The target is 6,7-dimethyl-8-ribityllumazine synthase.

Target sequence: MRIALVVARFYEDLAERLEAGARAVLAESGITDLETFDVPGAYELPMAAKLAAESGRYAAVVCLGAVIRGETSHYDYVCGEAARGIQTVQLETGVPCSFGVLTVDTLHQALARSGGDKRDSGRHAAEAVLALLAVKQRLATAG

Starting binder sequence: GLDISKLSRADKARVRRFQRKVEAGDARGALDAYDDISRKARVSVMLFMEIEALFIARFGDHPEVMREHRADLDN

Here is the predicted structure of the unmutated complex.
């Protein structure tokens, strides 16, 4: 099976850490057929996920990125629309689309959630699509 | 040393203030400067990890300041 990684690289270092976490989980499950699509920021993630999901080429989409709160209310809009948009894509297409996007106040918090351990949001996002694929497979074989 | 050559003027000032507080042994001042960098500065992950390491090396035995430092991760 092939999985798409859609990566918002505004915070390049954090994106690389999250991507490594997601790839580690997928490799542990024997999935190495991956295709990566880069976008500038979290706001672009829903549309890229939609394009990947609708292409019919991927079993799932893992969305990765980081949004660190600034001095304006822009943070809330970007995080809300990214989460809402990615959820909409997966519910409308039936293709799992996970949300591995750091939504944090500080770089200290971002590092704690991108360190490759159980708190790594990139790992969690990969685990989420694997769990949904397992549910989908069970339902397909049961029927 | 810390490589701040690529930082904006404002971010260089933030990191230099942190360095001065660490050198002075000012635990509260260093935590405040660390938090200012963490919330506002555009620094690489590598540079920030070096800043963290300096903070822990100097103040790791300071129970009150370390409690506050760790509490940030609970939010």
């Amino acid at each position: 099976m092939r999985i798409a990684l859609v990566v918002a690289r505004f915070y390049e270092d954090l994106a690389e850490r999250l991507e490594a976490g997601a790839r580690a989980v997928l490799a542990e499950s024997g999935i190495t057929d991956l295709e990566t699509f880069d976008v500038p920021g979290a706001y672009e993630l829903p549309m890229a996920a939609k394009l990947a999901a609708e292409s019919g080429r991927y079993a799932a989409v893992v969305c990765l990125g980081a949004v660190i709160r600034g001095e304006t209310s822009h943070y809330d809009y970007v995080c809300g629309e990214a989460a809402r948009g990615i959820q909409t894509v997966q519910l409308e297409t039936g293709v799992p689309c996970s949300f591995g996007v750091l939504t944090v106040d500080t770089l200290h918090q971002a590092l704690a959630r991108s360190g490759g351990d159980k708190r790594d949001s990139g790992r969690h996002a990969a685990e989420a699509v694997l769990a949904l694929l397992a549910v989908k497979q069970r339902l397909a074989t049961a029927g | 040393g810390l490589d701040i050559s690529k930082l904006s003027r404002a971010d260089k000032a933030r990191v230099r203030r942190f360095q001065r507080k660490v050198e002075a042994g000012d635990a509260r001042g260093a935590l405040d400067a660390y938090d200012d960098i963490s919330r506002k500065a555009r620094v690489s992950v590598m540079l920030f990890m070096e800043i963290e390491a300096l903070f822990i090396a100097r103040f790791g035995d300071h129970p009150e300041v370390m409690r506050e430092h760790r509490a940030d991760l609970d939010n």

Every structure and binding effect described here was predicted by computation, and none was measured.

With phenylalanine 48 changed to glycine, the binder was predicted to hold the target far less firmly. From the binder's third helix, Phe48 had rested against the target's Leu107, His108 and Leu111, and without it no reliable complex emerged. Glycine has no side chain to cover that largely greasy patch, and it may also have loosened the helix.

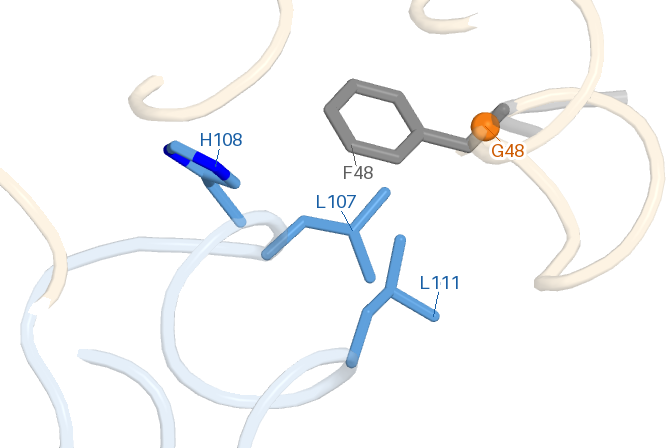
Phenylalanine 48 to glycine beside target Leu107, His108 and Leu111, with the old side chain in gray, the new residue in orange and the target's residues in blue. Dashes in these pictures mark polar contacts in a single prediction; only those that persist from model to model count as bonds in the text.

The next mutant combined serine 44 to arginine, valine 45 to phenylalanine, glutamate 52 to leucine and leucine 73 to tryptophan. Against the incumbent, still the starting design, its predicted binding was far weaker. Binder Val45 had nestled against target Asp13, Leu14 and Leu111, and Leu73 against His108 and Ala112, while Ser44 and Glu52 only grazed the target. The mutant could not be placed with confidence. Crowding by the new rings is plausible, though no substitution can be singled out.

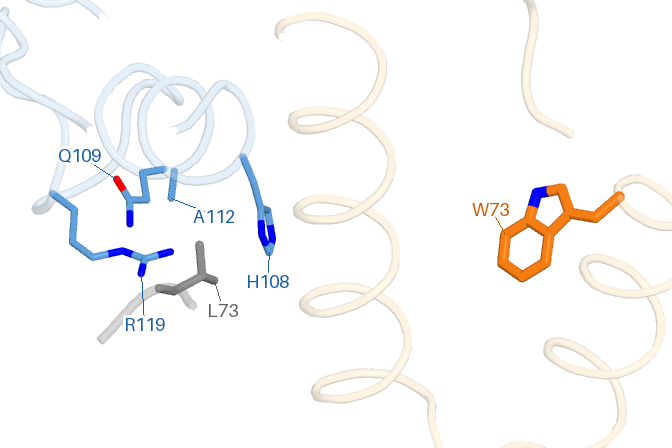
Leucine 73 to tryptophan, overlaid on the earlier design's pose, with target His108, Gln109, Ala112 and Arg119.

For histidine 69 to threonine, computed binding was much lower. His69, in the binder's fourth helix, had leaned on target His108, which the shorter threonine scarcely reached. Binder Tyr34 also lost its contact with His108, suggesting that His69 helped organize the side chains around it.

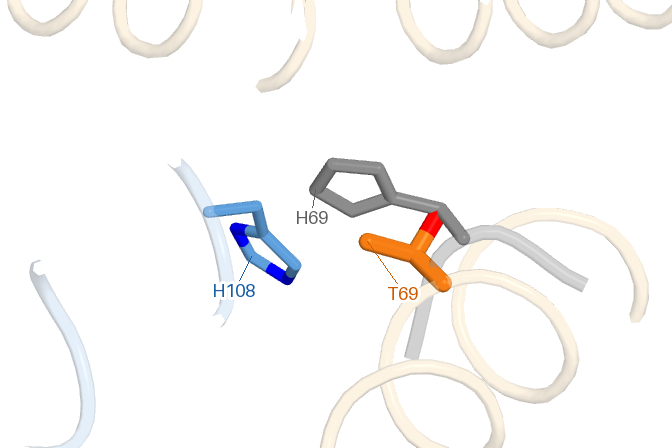
Histidine 69 to threonine, with target His108.

Changing aspartate 72 to isoleucine probably left the binder gripping far less tightly, according to the prediction. Asp72, also in the fourth helix, had hydrogen-bonded to target Thr106 and His108, and through its backbone to Gln109. Isoleucine's hydrocarbon side chain cannot form such bonds, which may be why no dependable binding arrangement was found.

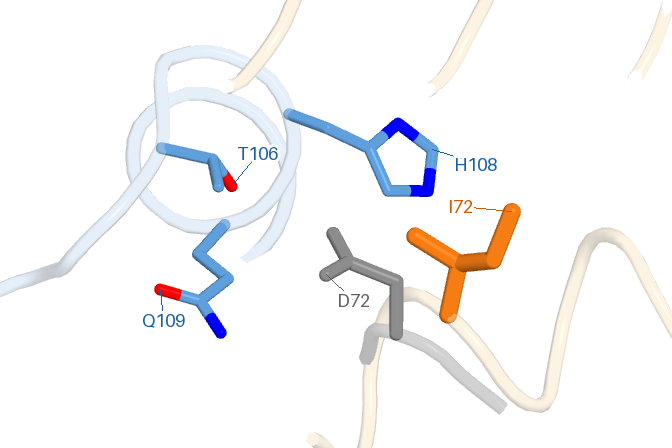
Aspartate 72 to isoleucine, with target Thr106, His108 and Gln109.

As I read the prediction, aspartate 72 to glutamate was a gain for binding. Glu72 kept the aspartate's hydrogen bonds, added another to target Gln109 and settled against both Thr106 and Gln109. The extra methylene apparently carried the same acidic group into better reach of these polar partners. This mutant became the incumbent.

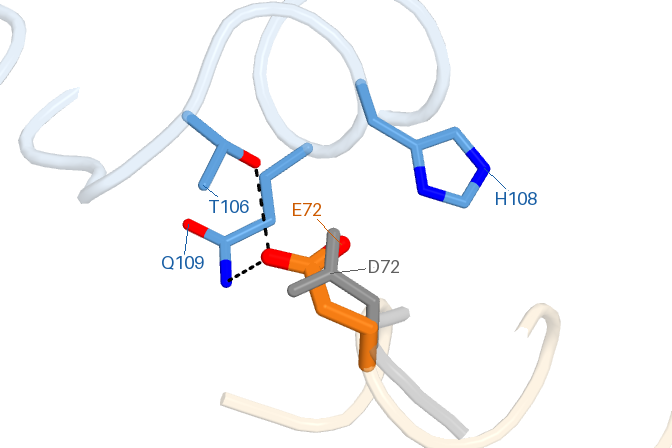
Aspartate 72 to glutamate, with target Thr106, His108 and Gln109.

When arginine 42 to asparagine was introduced into the incumbent, modelled binding declined. Arg42, in the loop between the binder's second and third helices, had only brushed target Phe10, and asparagine made no lasting contact. So faint a contact explains little, although arginine's length or charge may have mattered.

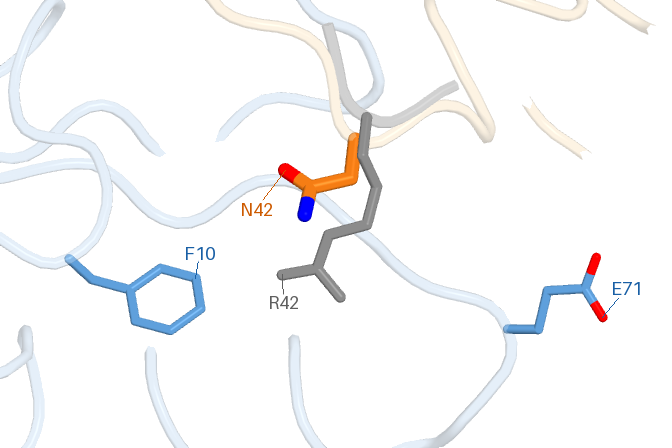
Arginine 42 to asparagine, with target Phe10 and Glu71.

With arginine 42 to asparagine, valine 45 to tyrosine, histidine 69 to glutamine and leucine 73 to phenylalanine together, the binder was expected to hold on far less firmly. In the incumbent, Val45 also touched target Arg17, His69 hydrogen-bonded to His108, and the backbone of Leu73 bonded to Arg113. No trustworthy complex remained. Aromatic rings at 45 and 73 were again suspects, but Asn42 had already been costly alone, and His69 was gone too.

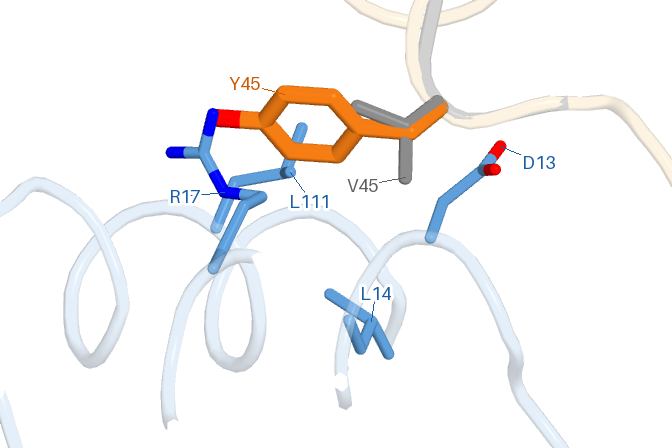
Valine 45 to tyrosine, overlaid on the earlier design's pose, with target Asp13, Leu14, Arg17 and Leu111.

So how did leucine 73 to asparagine compare with the incumbent? It was predicted to bind far more weakly, with no convincing placement on the target. Asparagine is close to leucine in size but polar, so the surface formed by target His108 and Ala112 seemed to need a hydrophobic partner.

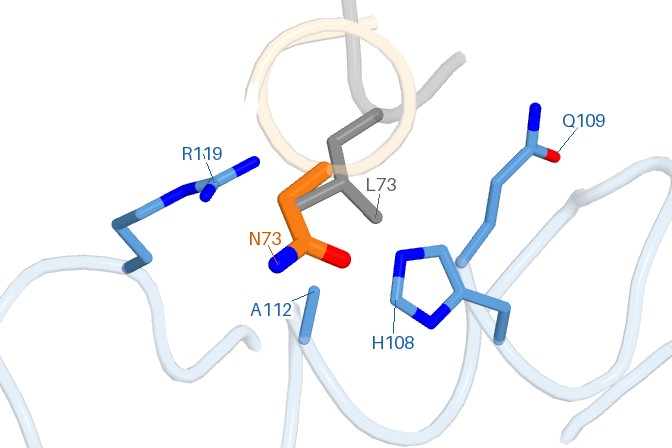
Leucine 73 to asparagine, with target His108, Gln109, Ala112 and Arg119.

For tyrosine 34 to phenylalanine, histidine 69 to tyrosine, glutamate 72 to aspartate and leucine 73 to isoleucine, predicted binding was lower. Phe34 and Tyr69 preserved the contacts with target His108, and Ile73 kept leucine's contacts while adding a backbone bond to Arg119. Binder Ser38 and Glu52 gained hydrogen bonds to Thr106 and His108, respectively. Asp72, however, lost the side-chain bonds and packing with Thr106 and Gln109. Undoing the earlier gain at 72 was a likely cost, though it was not isolated here.

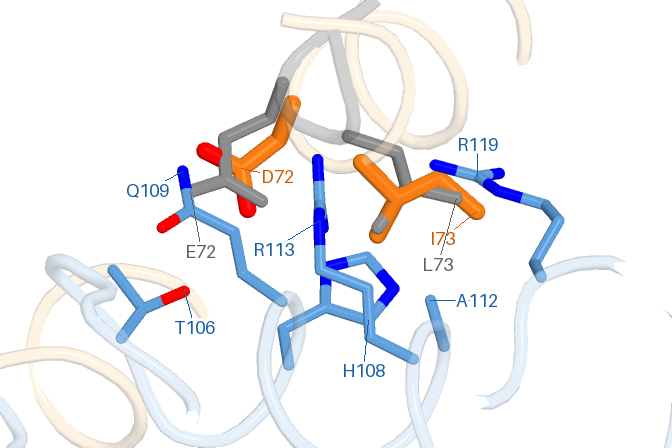
Leucine 73 to isoleucine and glutamate 72 to aspartate, with target Thr106, His108, Gln109, Ala112, Arg113 and Arg119.

Leucine 73 to valine probably left the binder attached about as tightly, going by the model. Val73 still lay against target His108 and Ala112, also met Gln109, and shifted its backbone bond from Arg113 to Arg119. Neighbouring Glu72 gave up a hydrogen bond to Gln109 but pressed against His108. A smaller hydrophobic side chain thus seemed acceptable, and the incumbent stayed.

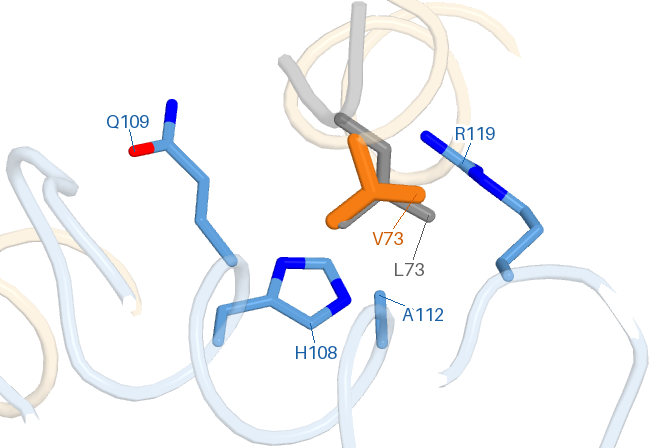
Leucine 73 to valine, with target His108, Gln109, Ala112 and Arg119.

The way I see it, alanine 41 to glycine, valine 43 to proline, methionine 49 to glutamine and leucine 73 to isoleucine added up to a predicted gain. In the binder's loop, Pro43 sat against target Leu107, which valine had only skimmed, while position 41 still had no steady contact. Gln49, like methionine, just grazed Arg17 and Leu111. Ile73 kept leucine's contacts, and binder Glu52 gained a hydrogen bond to His108. Glycine and proline may have reshaped the loop favorably, but the credit belongs to the group. All four were carried into the new incumbent.

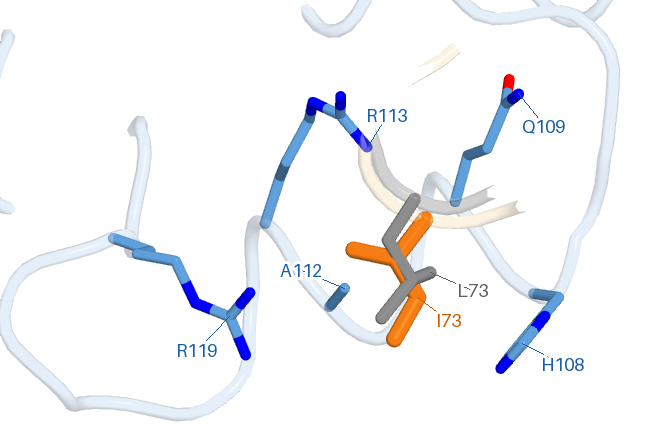
Leucine 73 to isoleucine, with target His108, Gln109, Ala112, Arg113 and Arg119.

When histidine 69 to proline was introduced, computed binding fell sharply. Pro69 lost touch with target His108, and the damage spread: binder Tyr34 left His108, Ser38 lost a hydrogen bond to the Leu107 backbone, and Val45 parted from Arg17. Like threonine, proline probably lacked the reach, and it may have distorted the fourth helix as well.

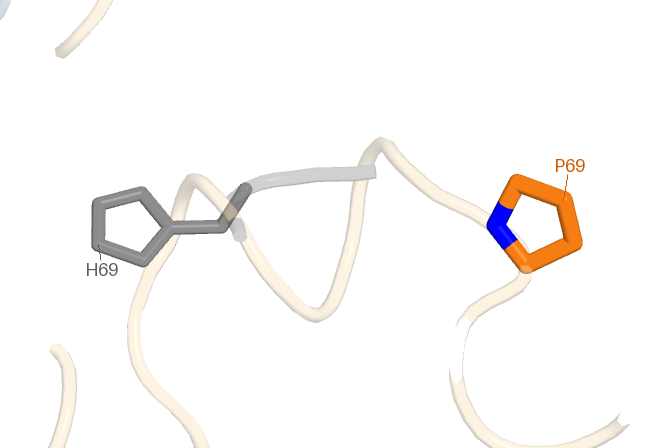
Histidine 69 to proline, with the old binder overlaid on the new pose and no target residue close enough to draw.

With arginine 39 to lysine, arginine 42 to phenylalanine, glutamate 52 to aspartate and aspartate 74 to leucine, the modelled hold was much less firm. Lys39, in the binder's second helix, only flicked past target Thr106, where arginine had rested. Phe42 lost the packing and hydrogen bond that Arg42 now made with Tyr11, and the shorter Asp52 lost the bond to His108. Position 74 stayed marginal. Binder Glu72 and Ile73 also dropped bonds to Gln109 and Arg113, and new contacts from Tyr34, Gln49 and Ile73 apparently could not compensate.

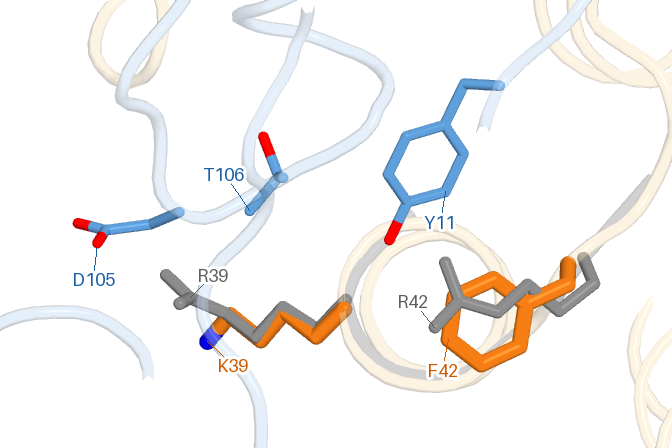
Arginine 39 to lysine and arginine 42 to phenylalanine, with target Tyr11, Asp105 and Thr106.

Set against the incumbent, the valine 45 to lysine mutant was predicted to bind far more weakly. Val45, in the third helix, had fitted among target Asp13, Arg17 and Leu111, with its backbone bonded to Asp13. Lysine yielded no credible complex despite that nearby acid. A long, charged side chain presumably suited neither the snug space nor Leu111 and the positive Arg17.

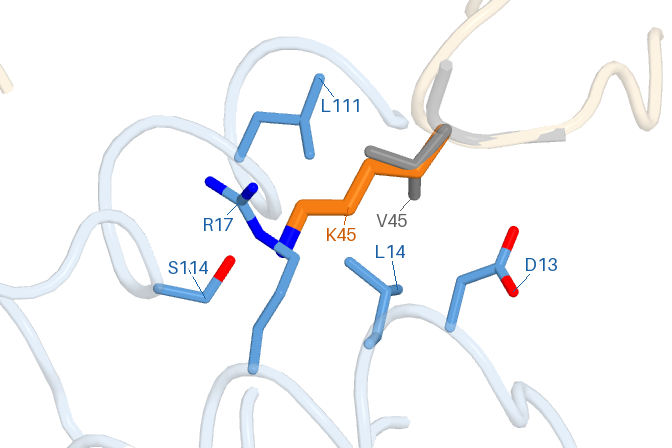
Valine 45 to lysine, overlaid on the earlier design's pose, with target Asp13, Leu14, Arg17, Leu111 and Ser114.

For proline 43 to valine, methionine 46 to arginine, glutamate 72 to aspartate and isoleucine 73 to leucine, expected binding was far lower. Val43 barely reached target Leu107, Asp72 lost its side-chain bond to Gln109 and its packing on Thr106, and Leu73 came away from Ala112. Position 46 had no stable contact in either form. Binder Arg42 and Asn75 picked up contacts with Phe10 and Arg113, but these seemingly did not offset reversing parts of both earlier gains.

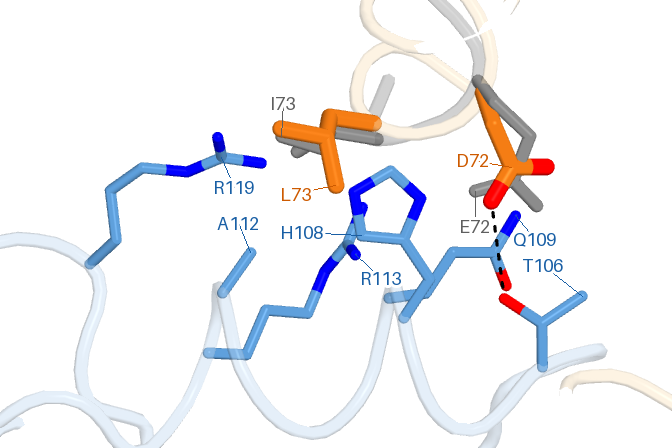
Glutamate 72 to aspartate and isoleucine 73 to leucine, with target Thr106, His108, Gln109, Ala112, Arg113 and Arg119.

Tyrosine 34 to glutamate, arginine 39 to methionine, glutamine 49 to glutamate and glutamate 52 to lysine probably left binding far looser, the prediction indicated. At target His108, Glu34 traded packing for a hydrogen bond and Lys52 did the reverse. Met39 still met Thr106, and Glu49 remained peripheral. Binder Ser38 and Arg42 gained contacts with His108 and the Arg69 backbone, but the unchanged Glu72 lost its hydrogen bonds to Thr106 and His108. Rearranging the charges around His108 may have displaced it.

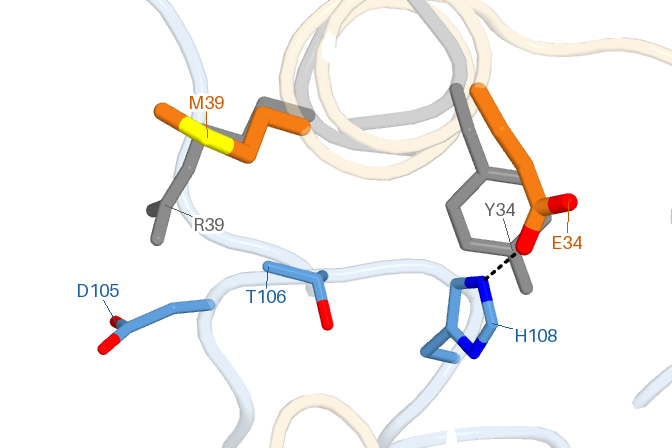
Arginine 39 to methionine and tyrosine 34 to glutamate, with target Asp105, Thr106 and His108.

By my reading, arginine 39 to lysine, valine 45 to serine, glutamine 49 to tyrosine and glutamate 52 to alanine amounted to a large predicted loss. The complex could not be modelled reliably. Serine offered less hydrophobic surface to target Leu111, and alanine could not replace Glu52's hydrogen bond to His108. Either could have contributed, as could disturbing Arg39's contact with Thr106 or adding bulk at 49.

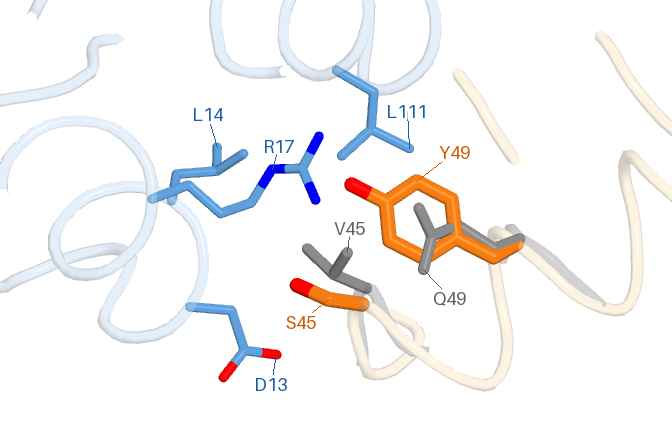
Valine 45 to serine and glutamine 49 to tyrosine, overlaid on the earlier design's pose, with target Asp13, Leu14, Arg17 and Leu111.

The best design overall carried alanine 41 to glycine, valine 43 to proline, methionine 49 to glutamine, aspartate 72 to glutamate and leucine 73 to isoleucine. It was predicted to bind far better than the start, with a confidently modelled interface.

Final binder sequence: GLDISKLSRADKARVRRFQRKVEAGDARGALDAYDDISRKGRPSVMLFQEIEALFIARFGDHPEVMREHRAEIDN

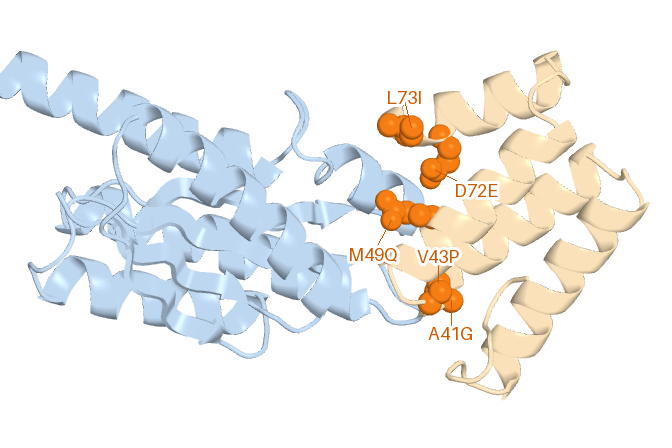
The whole final complex, with the target in pale blue, the binder in pale orange and the side chains that differ from the start as orange spheres.

The predictions favored a binder that surrounds the target's stretch from Thr106 to Arg113, above all His108. Single substitutions made the clearest case for these binder positions: Phe48 covering Leu107, His108 and Leu111; a compact, nonpolar Val45 beside Asp13, Arg17 and Leu111; His69 reaching His108; glutamate at 72 bonding to Thr106, His108 and Gln109; and an aliphatic residue at 73, whether isoleucine, leucine or valine, against His108 and Ala112. Arginine was also preferred to asparagine at 42, where it ended up bonded to target Tyr11.

Supporting contacts, whose individual worth was not isolated, came from binder Tyr34 and Glu52 at His108, Ser38 at the backbone of Leu107 and His108, Arg39 at Thr106 and Pro43 at Leu107.

The predictions argued against glycine at 48, lysine at 45, threonine or proline at 69, asparagine at 73, and a greasy or shortened side chain at 72. Aromatic rings at 45 and 73 also deserve caution, though they were tried only in combinations. Overall, the modelled target favored close-fitting hydrophobic side chains next to polar ones long enough to reach their partners.